The target is a winged helix-turn-helix transcriptional regulator from a Chloroflexota bacterium, and the sequence used may be just one domain of it. The binding site is mostly helical, with leucines and aromatic side chains bordered by charged residues and a short loop.

Target sequence: MLSRTRRRRHIHSLIELQDYFRTLSDAARLDILELLAISSQDLTISDMARRLNMSQPLCSWHLRRLVKLGIVRMRRVGREARCSLNRARLQEFEQRFSNLLALH

The starting binder, a 63-residue minibinder with four helices: MEALLRVLGPGMSPMILLARRLDRERDEEGSLSDEEIFRRAVAIVARIKGQDPDAAYEKVRRQ

This is the structural model for those sequences.
């Protein structure tokens, strides 16, 4: 019973780690994360697209992947969506991957 | 790239560098599945730790 519950949590953690590496293994998404990391304020999609020299639709598509994984937060302020880095979520993924490999 | 590593701290350095390496390998080989990308992540870290990459991946999958 506890073994079955532990196995289900393990499978879910592996699926999330696969999605994490898939999502970060993209130069455009890494550039978005770096921009958010150096910014003192959250940024609109328009601001990020302009700074990264990419179209708004492409930037939005990348951001949706990052938001779905929880490593970017999106908040509505008036008519705008503003994005910021979720540093704690990124650190959580590193810890889970490191712990997973230490069990070996 | 340097700014992201500085903000996230030293614990994240290996993860970000690993992600960059995996992105290059995907570009060089055309198309890799999500599982293959993850398998390569495990393999790279296992080799750094002096472990057999295939055995490490099988243990990760089984758990």
């Amino acid at each position: 019973m506890l073994s079955r519950t532990r196995r289900r949590r393990h499978i879910h953690s592996l699926i999330e780690l696969q999605d994490y590496f898939r999502t970060l293994s993209d130069a455009a998404r890494l550039d978005i994360l770096e921009l958010l990391a150096i910014s003192s304020q959250d940024l609109t999609i328009s601001d990020m697209a302009r700074r990264l020299n990419m179209s708004q639709p492409l930037c939005s598509w990348h951001l949706r992947r990052l938001v779905k994984l929880g490593i970017v937060r999106m908040r509505r302020v008036g008519r705008e969506a503003r994005c910021s880095l979720n540093r704690a979520r990124l650190q959580e993924f590193e810890q889970r991957f490191s712990n997973l490999l230490a069990l070996h | 790239m340097e700014a992201l590593l500085r903000v996230l701290g030293p614990g994240m350095s290996p993860m970000i560098l690993l992600a960059r390496r995996l992105d290059r390998e995907r570009d060089e080989e055309g198309s890799l599945s999500d599982e293959e990308i993850f398998r390569r992540a495990v393999a790279i870290v296992a080799r750094i730790k002096g472990q057999d990459p295939d055995a490490a991946y099988e243990k990760v999958r089984r758990q």

Every structure and binding effect described here, however plausible, is a computed prediction rather than a measurement. Substitutions are always in the binder, and each design is built from and compared with the running best.

## What does L22Q/A56Y do?

Predicted affinity is lower, and no reliable binding arrangement emerges. Leu22, in binder helix 2, originally touches target Phe21, while Ala56 in helix 4 has no lasting contact. Polar glutamine may suit the aromatic ring poorly, or bulky tyrosine may disturb the binder's fold. The starting design stays.

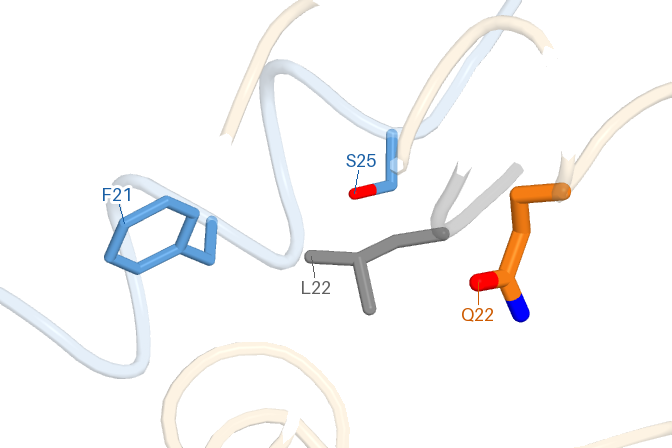
L22Q overlaid on the earlier pose near target Phe21 and Ser25, with the old side chain gray, the new one orange and target residues blue. The close-ups each come from a single predicted structure, whose polar contacts are dashed; the text goes by what most predictions agree on, which may be fewer bonds.

## How does D23A/V45T fare?

This design ranks higher and becomes the running best. In helix 2, Ala23 lies against target Ser25 and Asp26, as the aspartate did, so removing a negative charge beside another plausibly helps. In helix 3, Thr45 keeps valine's contacts with target Phe97 and Leu101. Binder Arg26 also gains a hydrogen bond to the backbone of target Arg22. Neither substitution is tested alone.

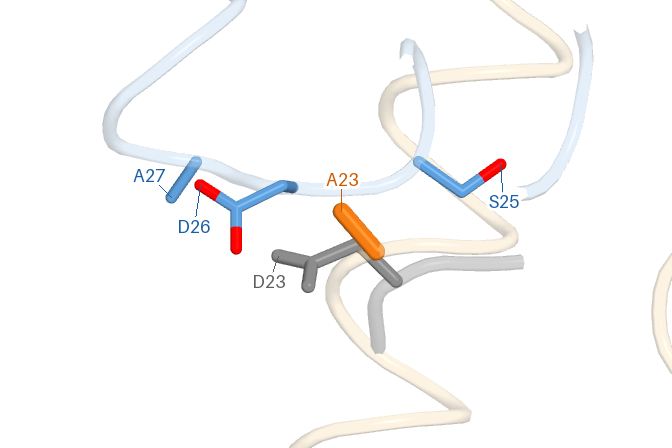
D23A beside target Ser25, Asp26 and Ala27.

## What happens with F38E?

The predicted effect is negative, so the substitution is dropped. From helix 3, Phe38 reaches target Leu14, Leu17, Gln18, Phe21 and Phe97. Glutamate holds none of these contacts, and the binder docks differently. A charged side chain is probably a poor substitute for a ring in this largely nonpolar pocket.

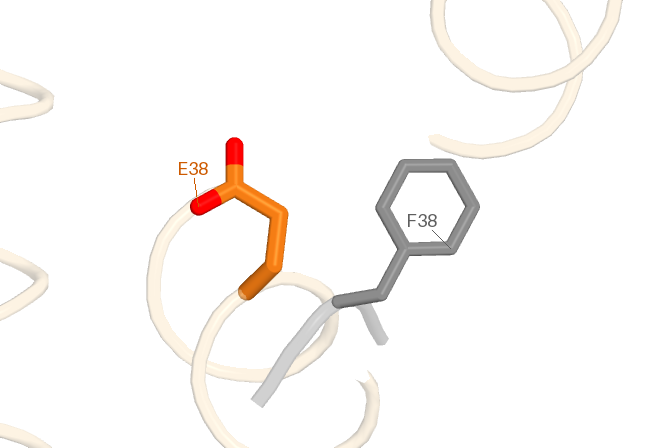
F38E, with the old binder overlaid on the new pose and no target residue close enough to draw.

## Does V60I change anything?

Predicted affinity is essentially unchanged, and valine stays. Both side chains, in helix 4, touch target Leu100, and the backbone hydrogen bond to target His10 persists. The larger isoleucine also reaches target Leu14, without a clear benefit here.

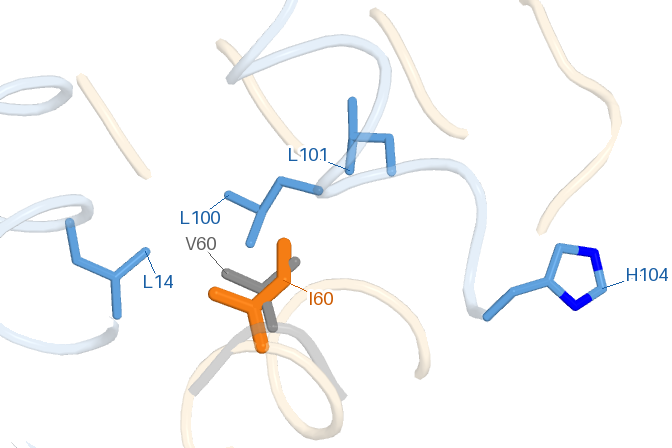
V60I among target Leu14, Leu100, Leu101 and His104.

## What is the effect of V42A?

It is expected to reduce affinity and is not kept. Val42 in helix 3 rests against target Phe97 and Leu101, which alanine only grazes. Losing two methyl groups probably leaves this hydrophobic patch underfilled.

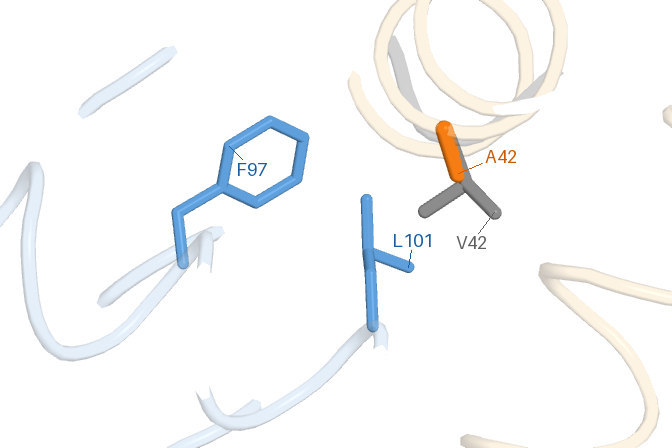
V42A facing target Phe97 and Leu101.

## Where does M12Q/R20K/R26Q rank?

It ranks about level with the running best, which stays. All three positions are in helix 2. Met12 touches target Leu90, Gln91 and Glu94, whereas glutamine only brushes Glu94, and Lys20 has a looser hold on target Leu30 than arginine. Gln26 keeps the hydrogen bond to the target's Ser25 backbone and loses the one to Arg22, but it also removes a positive charge near target Arg29. Gains and losses may cancel.

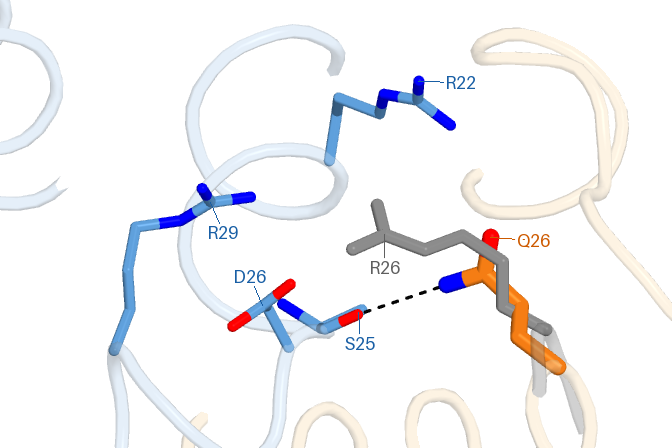
R26Q near target Arg22, Ser25, Asp26 and Arg29.

## What comes of A19F/R21A/V60I?

Predicted affinity increases, and all three substitutions are carried forward. In helix 2, Ala19 touches target Leu24 and Leu30; phenylalanine keeps both and adds the rings of target Tyr20 and Phe21. Binder position 21 has no lasting contact either way, and Ile60 adds target Leu14 and Leu101. Binder Arg20 also gains a salt bridge to target Glu34. Since V60I alone made little difference, better hydrophobic filling by Phe19 is a likely explanation, though it is not isolated.

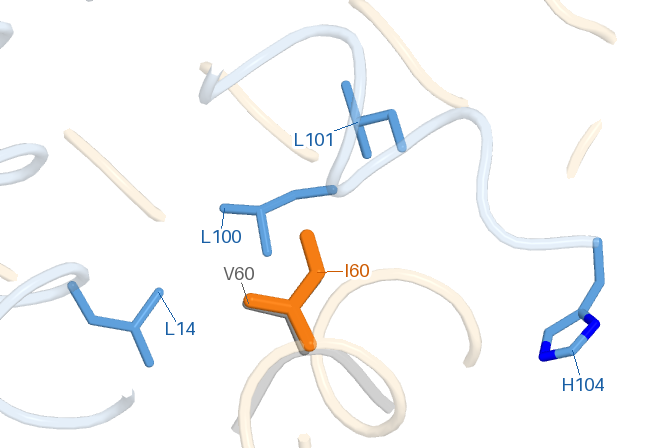
V60I beside target Leu14, Leu100, Leu101 and His104.

## How does P14F compare?

The design ranks higher, making it the running best. Neither proline nor phenylalanine at this helix 2 position stays in touch with the target, so direct contacts do not explain the gain. Replacing proline may let the helix settle differently: binder Ile16 now meets target Glu34, although a few other contacts disappear.

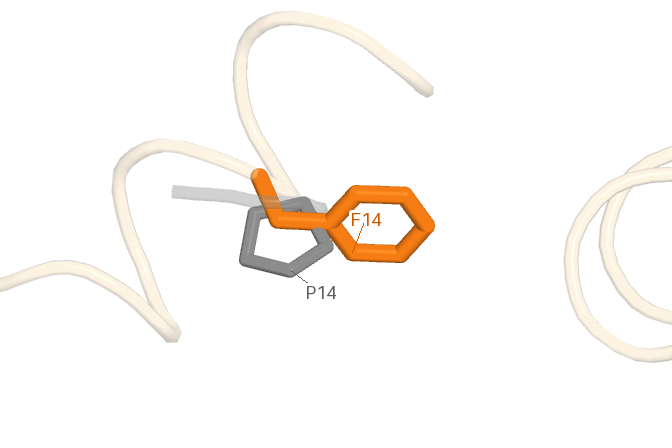
P14F, with no target residue close enough to draw.

## What does F19M/A41F/I60V do?

Predicted affinity is much lower, and the design is discarded. Met19 keeps target Phe21 and Leu24 but trades Tyr20 and Leu30 for Ser25 and Phe93. In helix 3, Phe41 adds target Phe97 to alanine's contact with Phe21, while Val60 only skims the target leucines that isoleucine touched. The binder shifts, perhaps because a ring at position 41 crowds the interface, but the three effects cannot be separated.

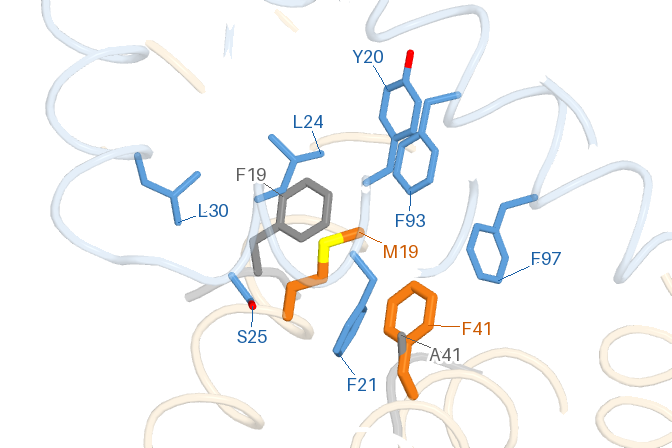
F19M/A41F among target Tyr20, Phe21, Leu24, Ser25, Leu30, Phe93 and Phe97.

## What follows from R26P?

The predicted effect is strongly negative, so arginine stays. Arg26 donates hydrogen bonds to the backbone of target Arg22 and Ser25. Proline cannot do this, loses touch with the target and may also distort helix 2. The earlier glutamine kept one of these bonds in a design that held its rank, suggesting that hydrogen bonding and helix shape matter more than charge.

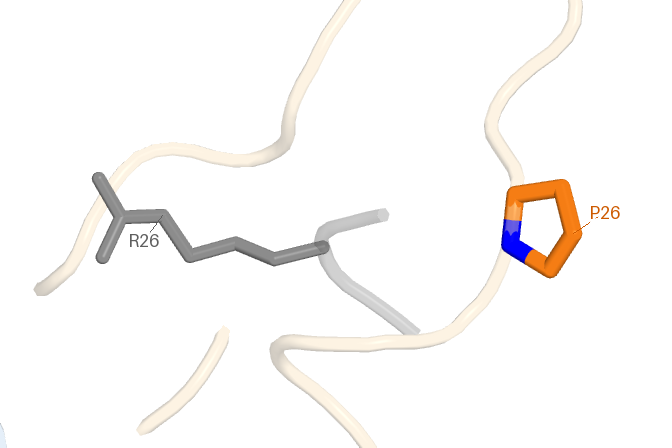
R26P, with the old binder overlaid on the new pose and no target residue close enough to draw.

## How does G11A/E35N/F38Q turn out?

It ranks far lower and is dropped, with no dependable model of the complex. Beforehand, Gly11 in helix 2 and Glu35 in helix 3 only brush target Glu94 and Gln18, respectively, whereas Phe38 sits among target Leu14, Gln18, Phe21 and Phe97. Given the result for F38E, losing that ring is the likeliest cause, though the other substitutions may contribute.

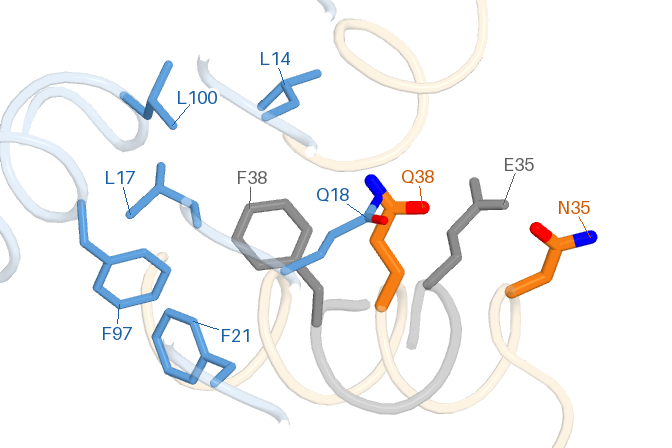
F38Q/E35N overlaid on the earlier pose near target Leu14, Leu17, Gln18, Phe21, Phe97 and Leu100.

## What is predicted for I37V/T45D?

The pair is expected to reduce affinity sharply and is set aside. In helix 3, the shorter Val37 keeps target Phe21 but loses isoleucine's contact with target Arg22. Asp45 keeps target Leu101 but loses Phe97. Valine and threonine both fit at position 45, so placing a charge against this nonpolar patch may be the larger cost.

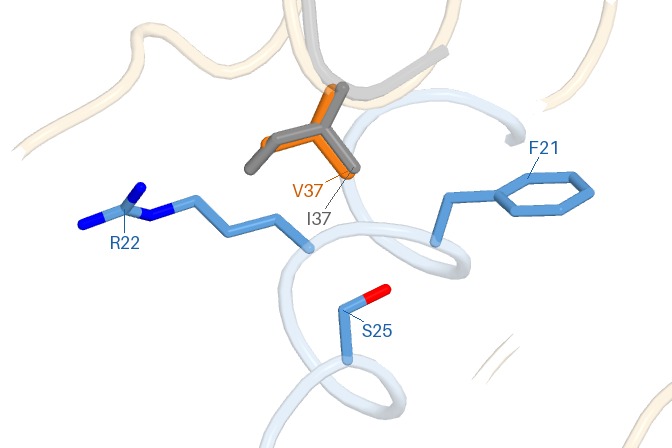
I37V near target Phe21, Arg22 and Ser25.

## Where does M12W/M15V/R20M land?

Predicted affinity decreases greatly, and none of these helix 2 substitutions is kept. Trp12 retains target Leu90, adds Glu94 and forms a hydrogen bond to Gln91. However, Val15 loses methionine's contacts with target Phe21, Glu94 and Phe97, only grazing Tyr20 and Leu24. Met20 gives up arginine's contact with target Leu30 and its salt bridges to Asp31 and Glu34. The binder docks differently, plausibly because two anchors go at once.

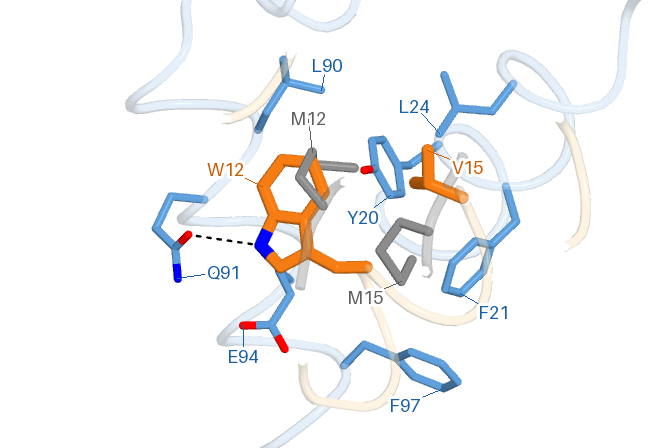
M12W/M15V with target Tyr20, Phe21, Leu24, Leu90, Gln91, Glu94 and Phe97.

## What happens with L18I/F19W/D34N?

This design ranks far lower and is not adopted. In helix 2, Ile18 loses leucine's contact with target Phe21. Trp19 keeps Phe21 but exchanges target Tyr20, Leu24 and Leu30 for Arg22 and Ser25 as the binder shifts, so it may be too large for phenylalanine's pocket. In helix 3, neutral Asn34 still touches target Arg22 but cannot form aspartate's salt bridge. Any of these could contribute.

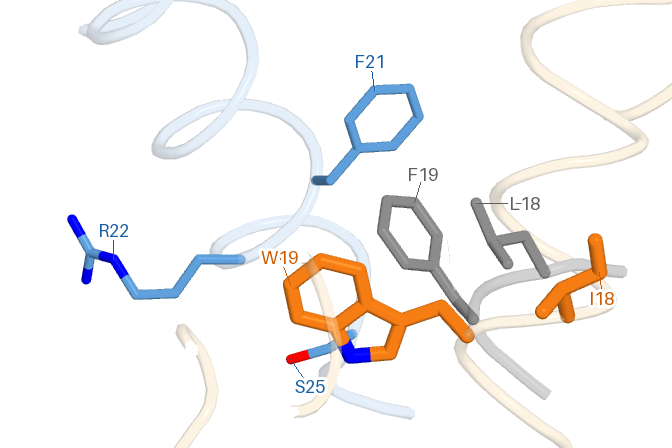
F19W/L18I near target Phe21, Arg22 and Ser25, with the old binder overlaid on the new pose.

## How does A23Y/D34N/I60V fare?

Predicted affinity falls steeply, leaving the running best in place. Tyr23 touches target Ser25 but loses alanine's contact with Asp26, perhaps being too bulky for this loop. Asn34 again lacks the salt bridge to target Arg22. Val60 keeps only target Leu100, losing Leu14, Leu101 and the hydrogen bond to His10. Both designs containing D34N do poorly, which hints that the charge matters, although neither isolates it.

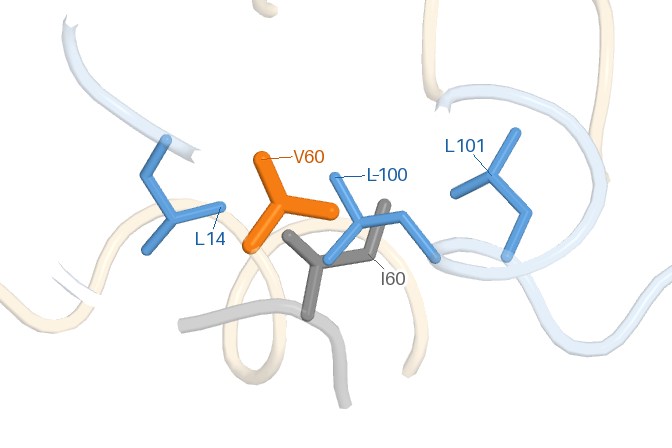
I60V beside target Leu14, Leu100 and Leu101.

## What is the effect of E35S/A41V?

The predicted effect is large and negative, and the pair is dropped. Ser35 loses only glutamate's faint contact with target Gln18. Val41 keeps target Phe21 and adds Phe97, yet binder Met15 and Leu22 both lose Phe21, and binder Phe19 loses target Tyr20. As with the earlier phenylalanine, extra bulk at position 41 may push neighbours away, though serine could also weaken helix 3.

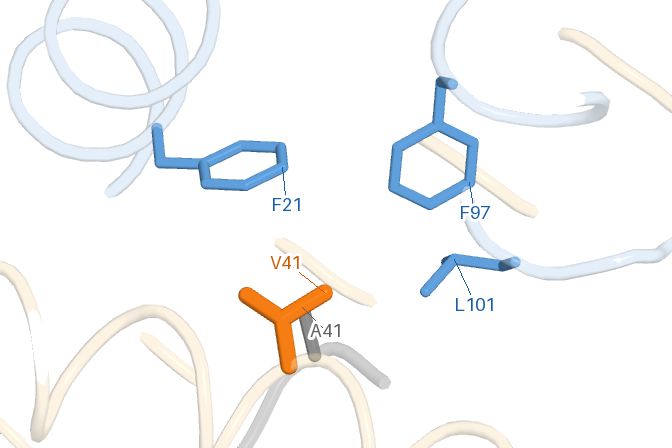
A41V near target Phe21, Phe97 and Leu101.

## What comes of R20I/V42Y/Q63S?

Predicted affinity is far lower, and the design is discarded. The binder docks differently, with none of the new residues holding a contact. Ile20 forfeits target Leu30 and the salt bridges to Asp31 and Glu34, Tyr42 loses target Phe97, and Ser63, at the binder's tail, loses target His10. Lost charge pairing and an oversized side chain at position 42 are both plausible causes.

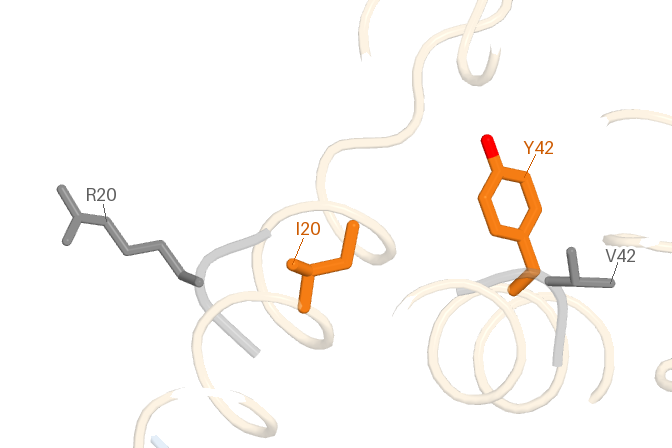
R20I/V42Y, with the old binder overlaid on the new pose and no target residue close enough to draw.

## Which design is best overall?

The best design carries P14F/A19F/R21A/D23A/V45T/V60I. It ranks far higher than the start, and its interface is modelled with confidence.

Its sequence: MEALLRVLGPGMSFMILLFRALARERDEEGSLSDEEIFRRAVAITARIKGQDPDAAYEKIRRQ

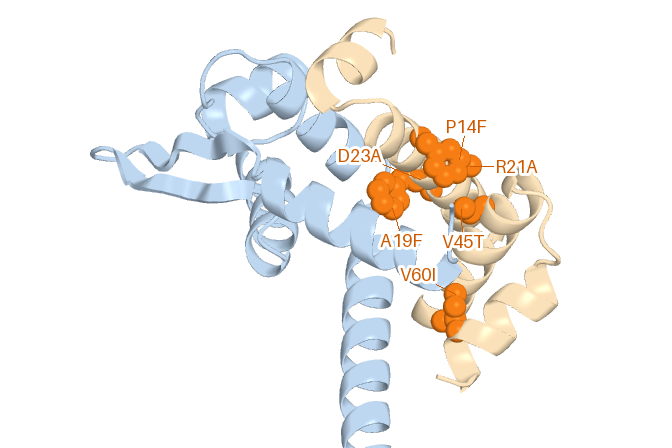
The whole final complex, with the target pale blue, the binder pale orange and side chains that differ from the start as orange spheres.

## What does this target want from a binder?

The predictions favor a close-fitting hydrophobic face around target Phe21 and Phe97, built from binder Met15, Leu18, Phe19 and Leu22 in helix 2 and Ile37 and Phe38 in helix 3. Size appears to matter: alanine at binder positions 23 and 41, valine at 42, a compact uncharged residue at 45, and isoleucine or valine at 60. Phenylalanine is preferred to proline at 14, despite making no lasting contact.

Around this core, they favor binder Arg20 pairing with target Asp31 and Glu34, binder Asp34 pairing with target Arg22, and a hydrogen-bond donor at binder position 26 facing the target's Ser25 backbone.

Single substitutions argue against glutamate at binder position 38, alanine at 42 and proline at 26. Combined substitutions, with less certainty, argue against extra bulk at 23, 41 and 42, tryptophan or methionine at 19, aspartate at 45, and loss of the charges at 20 and 34.